Researcher: The target is a putative MarR family transcriptional regulator from Rhodococcus: MERSRGLPTDRPAVGQLLVRLLHEFRRELSEPMAARGYGDIRPPHLQIFGNIGWDGRRLTEIAARAELSLSAASELINDLEELGYVERVPDARDRRAKLVVPTVRGRQALQDAAVRVAEIERHWGSLVGHDRFDDACYLLSSLLDELNPEGR

The starting minibinder is: MDERQLRLSLEFLRALREYARNPSPESERKVVRAAERLKEYAGEEDVKAVIRGFKFFFGLLLN

This is the structural model for those sequences.
């Protein structure tokens, strides 16, 4: 029996894989977070939250890490501040600057989200084999390094 | 995730935060100890998963 000929492979294009996997990741993260009392947070808020870190960062740093414009990052941070997950405080190193830092509620959410990400990693690894999943993730990481060798 | 695994995972996350904030031989030993407790209870894959969750939300790379 001859193998299929022609341009398309039997897999989706890489862009489709990335979009679909991001969607699945966001769903698996958001639904259990809502059940734990974080239902006022949406997937874009969780994404930017991961770029704030435990001790906080300046808004310009957060925007750069999230690959968002300053105005888009500011809007999401304002939402999080209004919901009580973050606050702006003077930077101890340079009082003319402000850090966006998680509140107590924000740190609880970050910790719970980190555990949820761990659960997602374990679950997805179990579906295809943990070694195979790790190899795929390392390959993607290597590709990102090649596409952006200095990082952003 | 059961309650004991949750507690061990949270202890490991705390040790990782302490190490990332103030790297030292003592904070490194705490990371190793917490990782081993989680590994003994839930396995090495859960240790790896917790590290990745930490990297995702805390913006720190640990090798």
């Amino acid at each position: 029996m001859e193998r299929s000929r022609g341009l398309p492979t039997d897999r989706p294009a890489v862009g489709q894989l990335l979009v679909r996997l991001l969607h699945e990741f966001r769903r698996e993260l958001s639904e259990p977070m809502a059940a734990r009392g974080y239902g006022d947070i949406r997937p874009p808020h969780l994404q930017i939250f991961g770029n704030i870190g435990w001790d906080g960062r300046r808004l310009t740093e957060i925007a750069a890490r999230a690959e968002l414009s300053l105005s888009a990052a500011s809007e999401l941070i304002n939402d999080l501040e209004e919901l009580g997950y973050v606050e702006r405080v003077p930077d101890a190193r340079d009082r003319r600057a402000k850090l966006v830092v998680p509140t107590v509620r924000g740190r609880q959410a970050l910790q719970d989200a980190a555990v949820r990400v761990a659960e997602i990693e374990r679950h997805w690894g179990s579906l295809v084999g943990h070694d195979r999943f790790d190899d795929a993730c390392y390959l993607l990481s290597s590709l990102l390094d090649e596409l952006n060798p200095e990082g952003r | 995730m059961d309650e004991r695994q949750l507690r061990l995972s949270l202890e490991f996350l705390r040790a990782l935060r302490e190490y990332a904030r103030n790297p030292s031989p003592e904070s490194e030993r705490k990371v190793v100890r917490a990782a081993e407790r989680l590994k003994e209870y839930a396995g090495e894959e859960d240790v790896k998963a917790v590290i990745r969750g930490f990297k995702f939300f805390f913006g720190l790379l640990l090798n």

Modeller: All structures and binding effects here are predictions, not measurements, and may be mistaken.

Researcher: What does F to L at position 56 do? In the binder's third helix, F56 rests against the target's F25 and V117.

Modeller: Computed binding goes down. The mutant has no reliable pose, but leucine may be too small to span both hydrophobic partners.

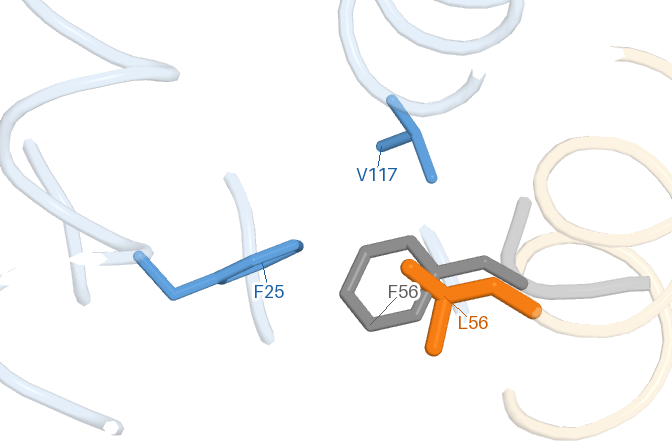
F to L at position 56, overlaid on the earlier pose, with the old side chain gray, the new one orange and target F25 and V117 blue. The close-ups each come from a single predicted structure, whose polar contacts are dashed; the text goes by what most predictions agree on, which may be fewer bonds.

Researcher: And R to Y at position 52? The arginine forms salt bridges with target E121 and D134.

Modeller: Predicted affinity is lower. Tyrosine's placement is uncertain, though losing a positive charge beside two acidic residues is a plausible cause.

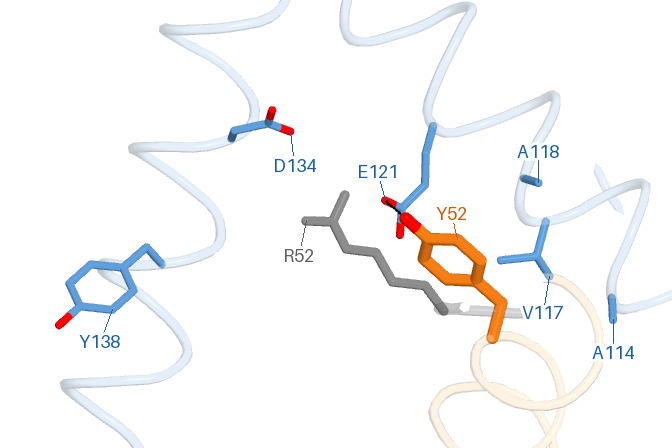
R to Y at position 52, with target residues including E121, D134 and Y138.

Researcher: Binder A49 sits against target A118. What about A to K at position 49?

Modeller: That is predicted to be deleterious. No dependable pose emerges; a long, charged lysine may not fit where a methyl group meets the target helix.

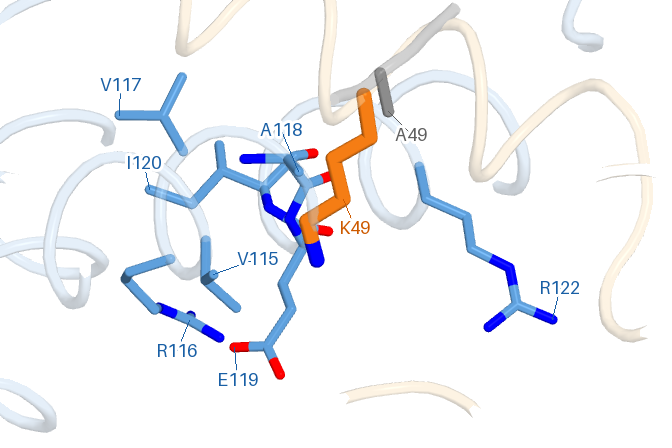
A to K at position 49, overlaid on the earlier pose near target A118, E119 and R122.

Researcher: What about G to V at position 53? The glycine just grazes target A114, V117 and A118.

Modeller: Computed binding drops. The new contacts are unclear, but branched valine could hold the two helices apart.

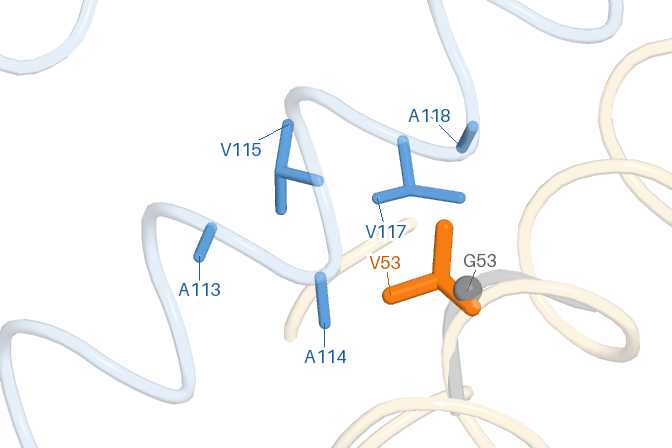
G to V at position 53, overlaid on the earlier pose near target A114, V117 and A118.

Researcher: Binder G59 makes no consistent contact with the target. How does G to Q at position 59 fare?

Modeller: The mutant has lower predicted affinity and cannot be placed reliably. The contacts do not explain this loss.

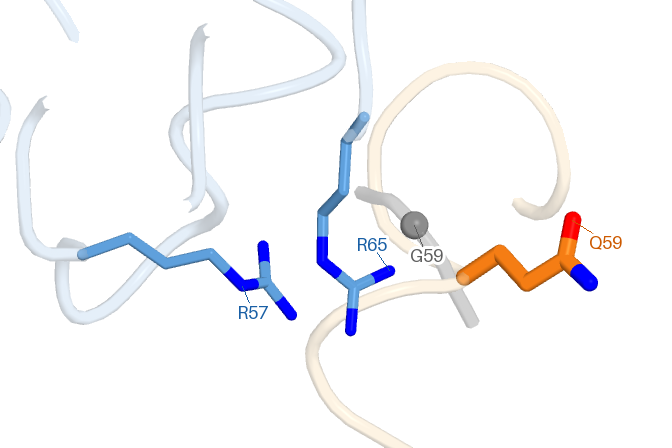
G to Q at position 59, with target R57 and R65.

Researcher: And E to I at position 45? The glutamate touches target H130 and lies near D134, another negative charge.

Modeller: Computed binding goes down, and the pose is uncertain. Removing a likely repulsion might have helped, so the cause is unclear.

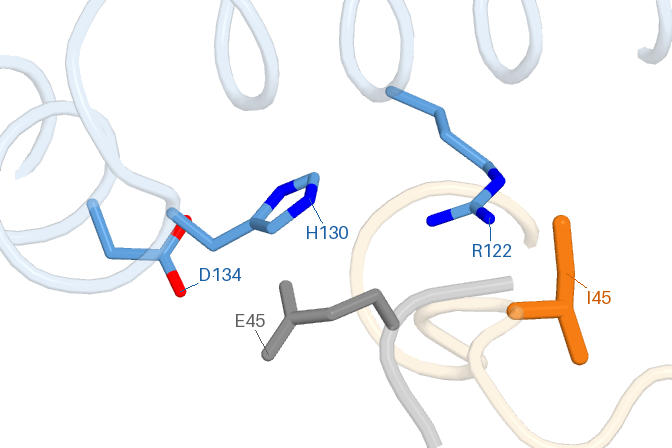
E to I at position 45, with target R122, H130 and D134.

Researcher: What does G to Y at position 53 do, where glycine skims target A114, V117 and A118?

Modeller: It is predicted to be deleterious. As with valine, there is no trustworthy pose, but both results suggest too little room for a bulky side chain.

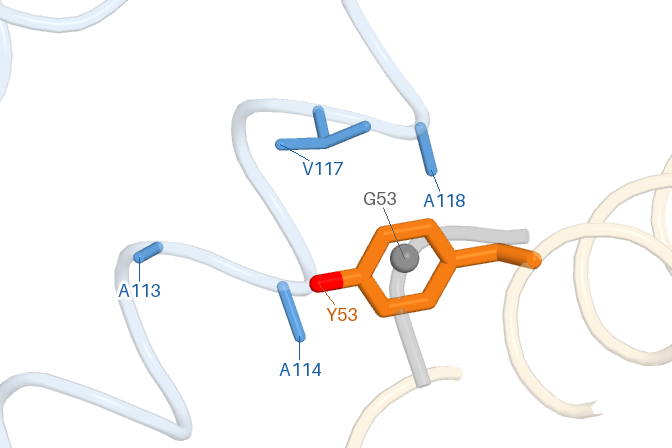
G to Y at position 53, with target A113, A114, V117 and A118.

Researcher: How about E to Q at position 45, replacing the glutamate beside target H130 and D134?

Modeller: Predicted affinity is lower, with the binder's placement unresolved. Glutamine keeps roughly the same shape without the charge, and the contacts offer no clear explanation.

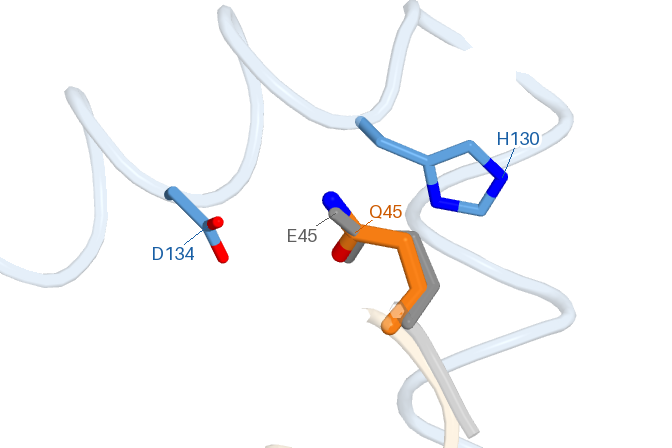
E to Q at position 45, with target H130 and D134.

Researcher: Binder F58 lies against target W54 and L110. What follows from F to R at position 58?

Modeller: Computed binding falls. Arginine's contacts cannot be assigned, but its charge probably suits this hydrophobic patch poorly. The starting sequence remains the best design so far.

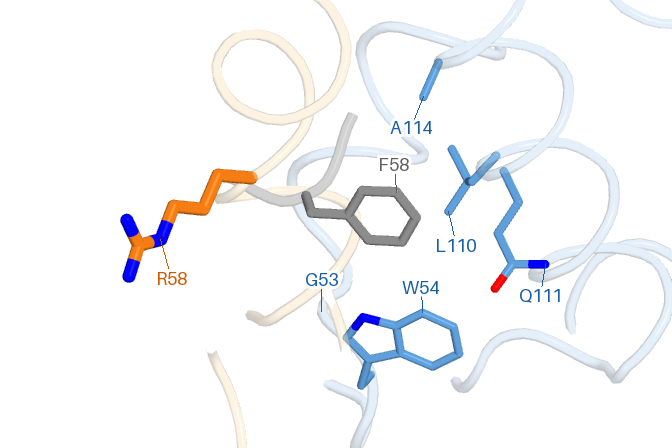
F to R at position 58, with target residues including W54, L110 and Q111.

Researcher: What about L to D at position 60? This third-helix leucine has no lasting partner on the target.

Modeller: Computed binding goes up. D60 forms salt bridges with target R57 and R65, which probably explains the gain. Binder E45 also comes to touch target R122 and eases away from D134. The substitution is carried forward.

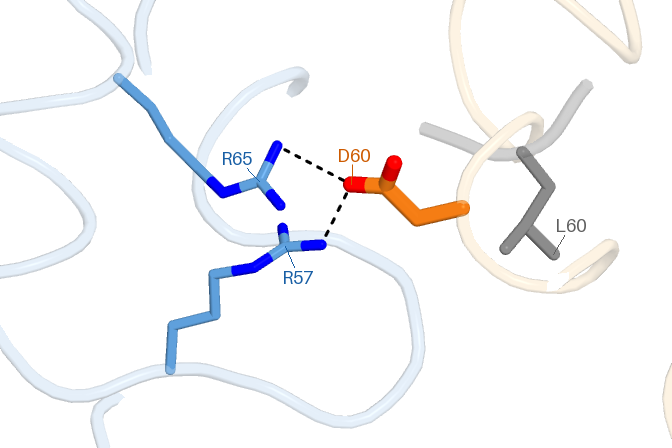
L to D at position 60, with target R57 and R65.

Researcher: In the binder's first helix, L6 touches target V115. What does L to Y at position 6 do?

Modeller: Predicted affinity is much higher. Tyrosine keeps the V115 contact, lies against target R36 and hydrogen-bonds to D112. Binder E3 gains a salt bridge with R36, and binder S9 and L13 meet target V115 and Q111, respectively, although binder E45 leaves H130. The broad ring likely seats the first helix more fully. This mutant becomes the best design so far.

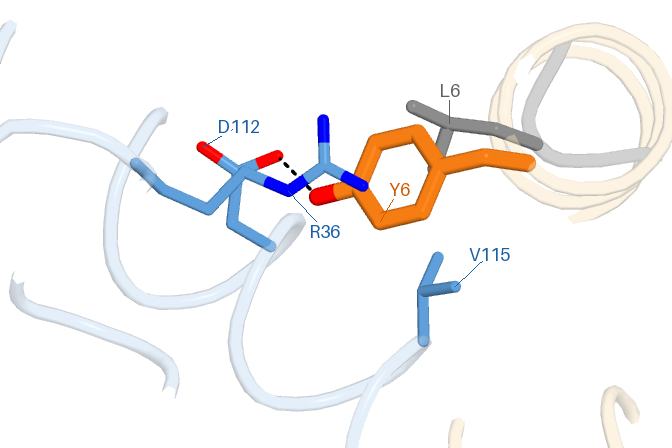
L to Y at position 6, with target R36, D112 and V115.

Researcher: And Y to E at position 6, replacing that tyrosine against target R36, D112 and V115?

Modeller: Computed binding goes down. Glutamate makes salt bridges with target R36 and R116 but sits near the negative D112. Among other shifts, binder E3 loses its bridge to R36. The new charge pairs apparently cannot replace the ring's packing, so Y6 stays.

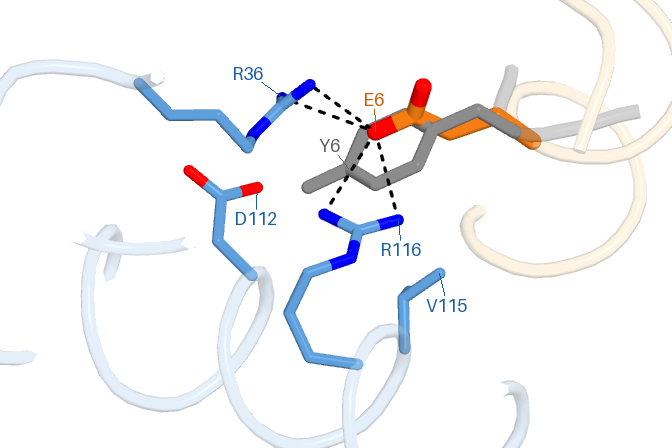
Y to E at position 6, with target R36, D112, V115 and R116.

Researcher: Binder E45 now touches target R122 and is again near D134. What about E to G at position 45?

Modeller: It is predicted to be neutral. Glycine only brushes R122, so the glutamate side chain seems to contribute little overall in this design. Isoleucine and glutamine were substituted into the starting sequence, which limits the comparison. E45 is retained.

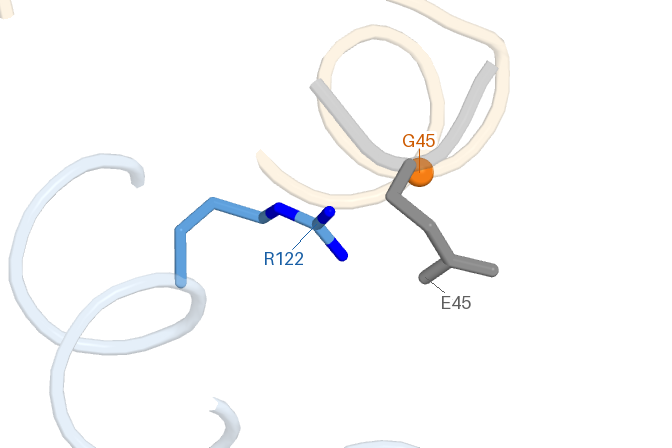
E to G at position 45, with target R122.

Researcher: How does F to N at position 56 fare, where the ring meets target F25 and V117?

Modeller: Predicted affinity is lower. Asparagine still touches V117 but loses F25. Together with the leucine result, this suggests that reaching both takes a large hydrophobic side chain.

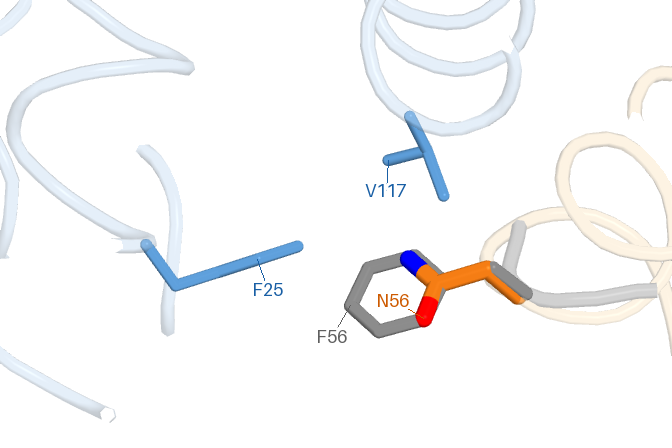
F to N at position 56, with target F25 and V117.

Researcher: R17, in the binder's first helix, leans on target W54. What does R to I at position 17 do?

Modeller: Computed binding goes up sharply. Isoleucine touches both W54 and target Q111, while binder E45 loses contact with target R122. A compact hydrophobic side chain probably fits beside the tryptophan without the cost of partly burying a charge. I17 joins Y6 and D60 in the best design so far.

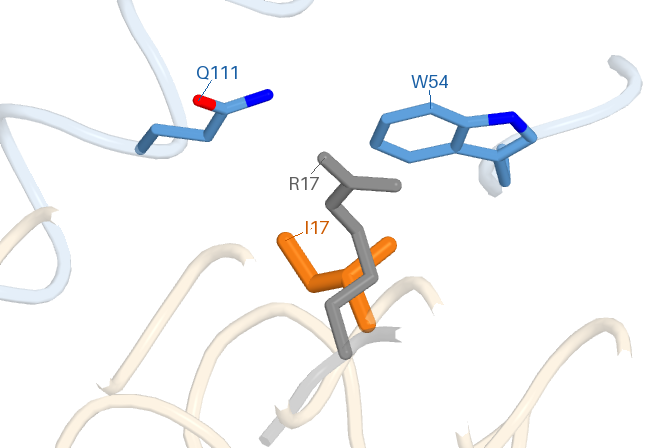
R to I at position 17, with target W54 and Q111.

Researcher: And D to E at position 60? The aspartate pairs with target R57 and R65.

Modeller: Predicted affinity is about the same. Glutamate keeps both salt bridges, suggesting that charge matters more here than length. D60 stays.

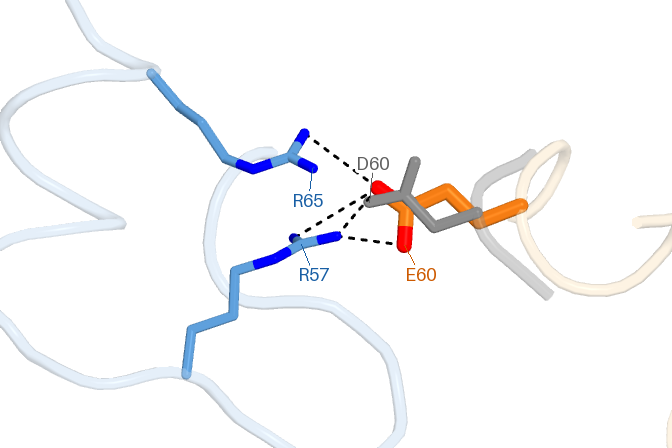
D to E at position 60, with target R57 and R65.

Researcher: Binder F58 now contacts target W54, L110 and Q111. What about F to Q at position 58?

Modeller: That is predicted to be strongly deleterious. Glutamine keeps only W54, and binder D60 loses both salt bridges. Binder L13, F54 and F57 gain contact with target W54, while binder R21 loses it. The phenyl ring probably anchors this end of the helix in a way neither glutamine nor arginine can.

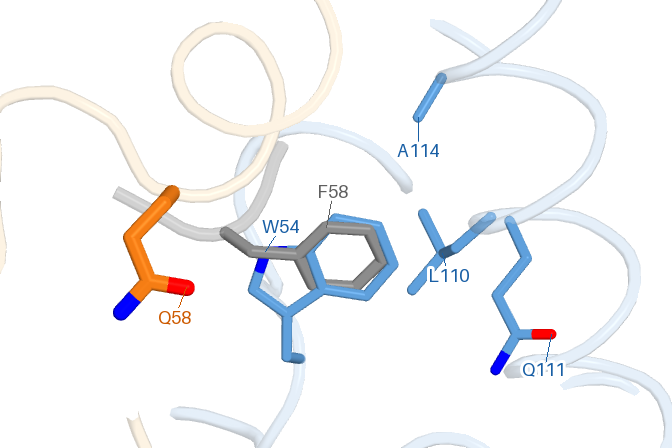
F to Q at position 58, with target W54, L110, Q111 and A114.

Researcher: What does Y to F at position 6 do? The tyrosine touches target R36 and V115 and hydrogen-bonds to D112.

Modeller: Computed binding is essentially unchanged. Phenylalanine touches all three without the hydrogen bond, so the ring appears to matter more than the hydroxyl. Y6 is kept.

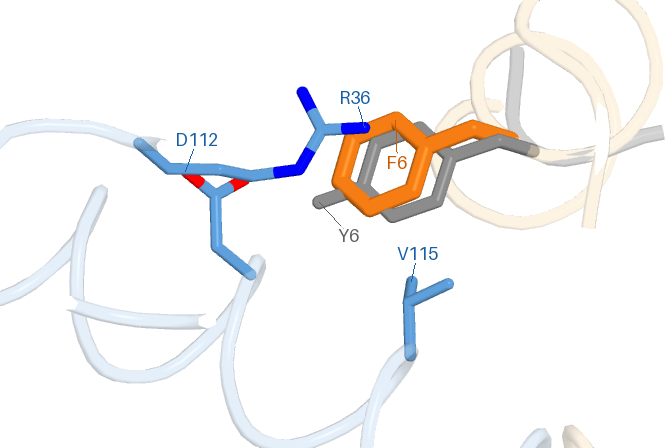
Y to F at position 6, with target R36, D112 and V115.

Researcher: Which design is best overall?

Modeller: The one combining L to Y at position 6, R to I at position 17 and L to D at position 60, with far higher predicted affinity than the start: MDERQYRLSLEFLRALIEYARNPSPESERKVVRAAERLKEYAGEEDVKAVIRGFKFFFGDLLN

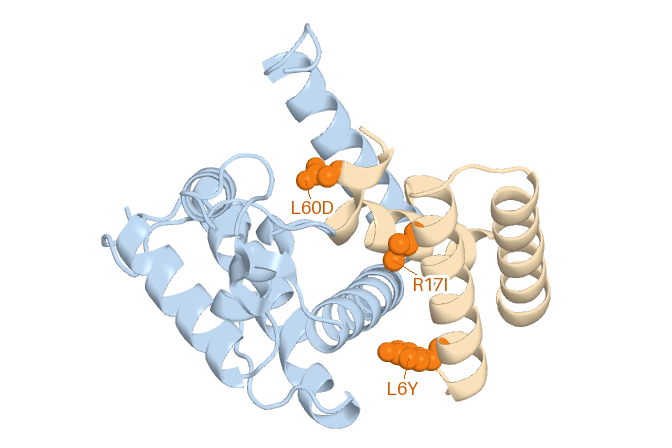
The whole final complex, with the target pale blue, the binder pale orange and side chains that differ from the start as orange spheres.

Researcher: What does this target want from a binder?

Modeller: The predictions favor a hydrophobic center with complementary charges around it. On the binder's first helix, that means an aromatic ring at 6 against target R36 and V115, and a nonpolar residue such as isoleucine at 17 beside target W54.

On the third helix, they favor phenylalanine at 56 for target F25 and V117, and at 58 for target W54 and L110. Binder F57, never substituted, nestles among target residues including L29, L110 and V117. Position 60 favors either acidic residue facing target R57 and R65, and position 52 arginine facing target E121.

The predictions argue against bulk at binder positions 49 and 53, smaller or polar replacements for the rings at 56 and 58, and trading the ring at 6 for a negative charge, even one that makes salt bridges.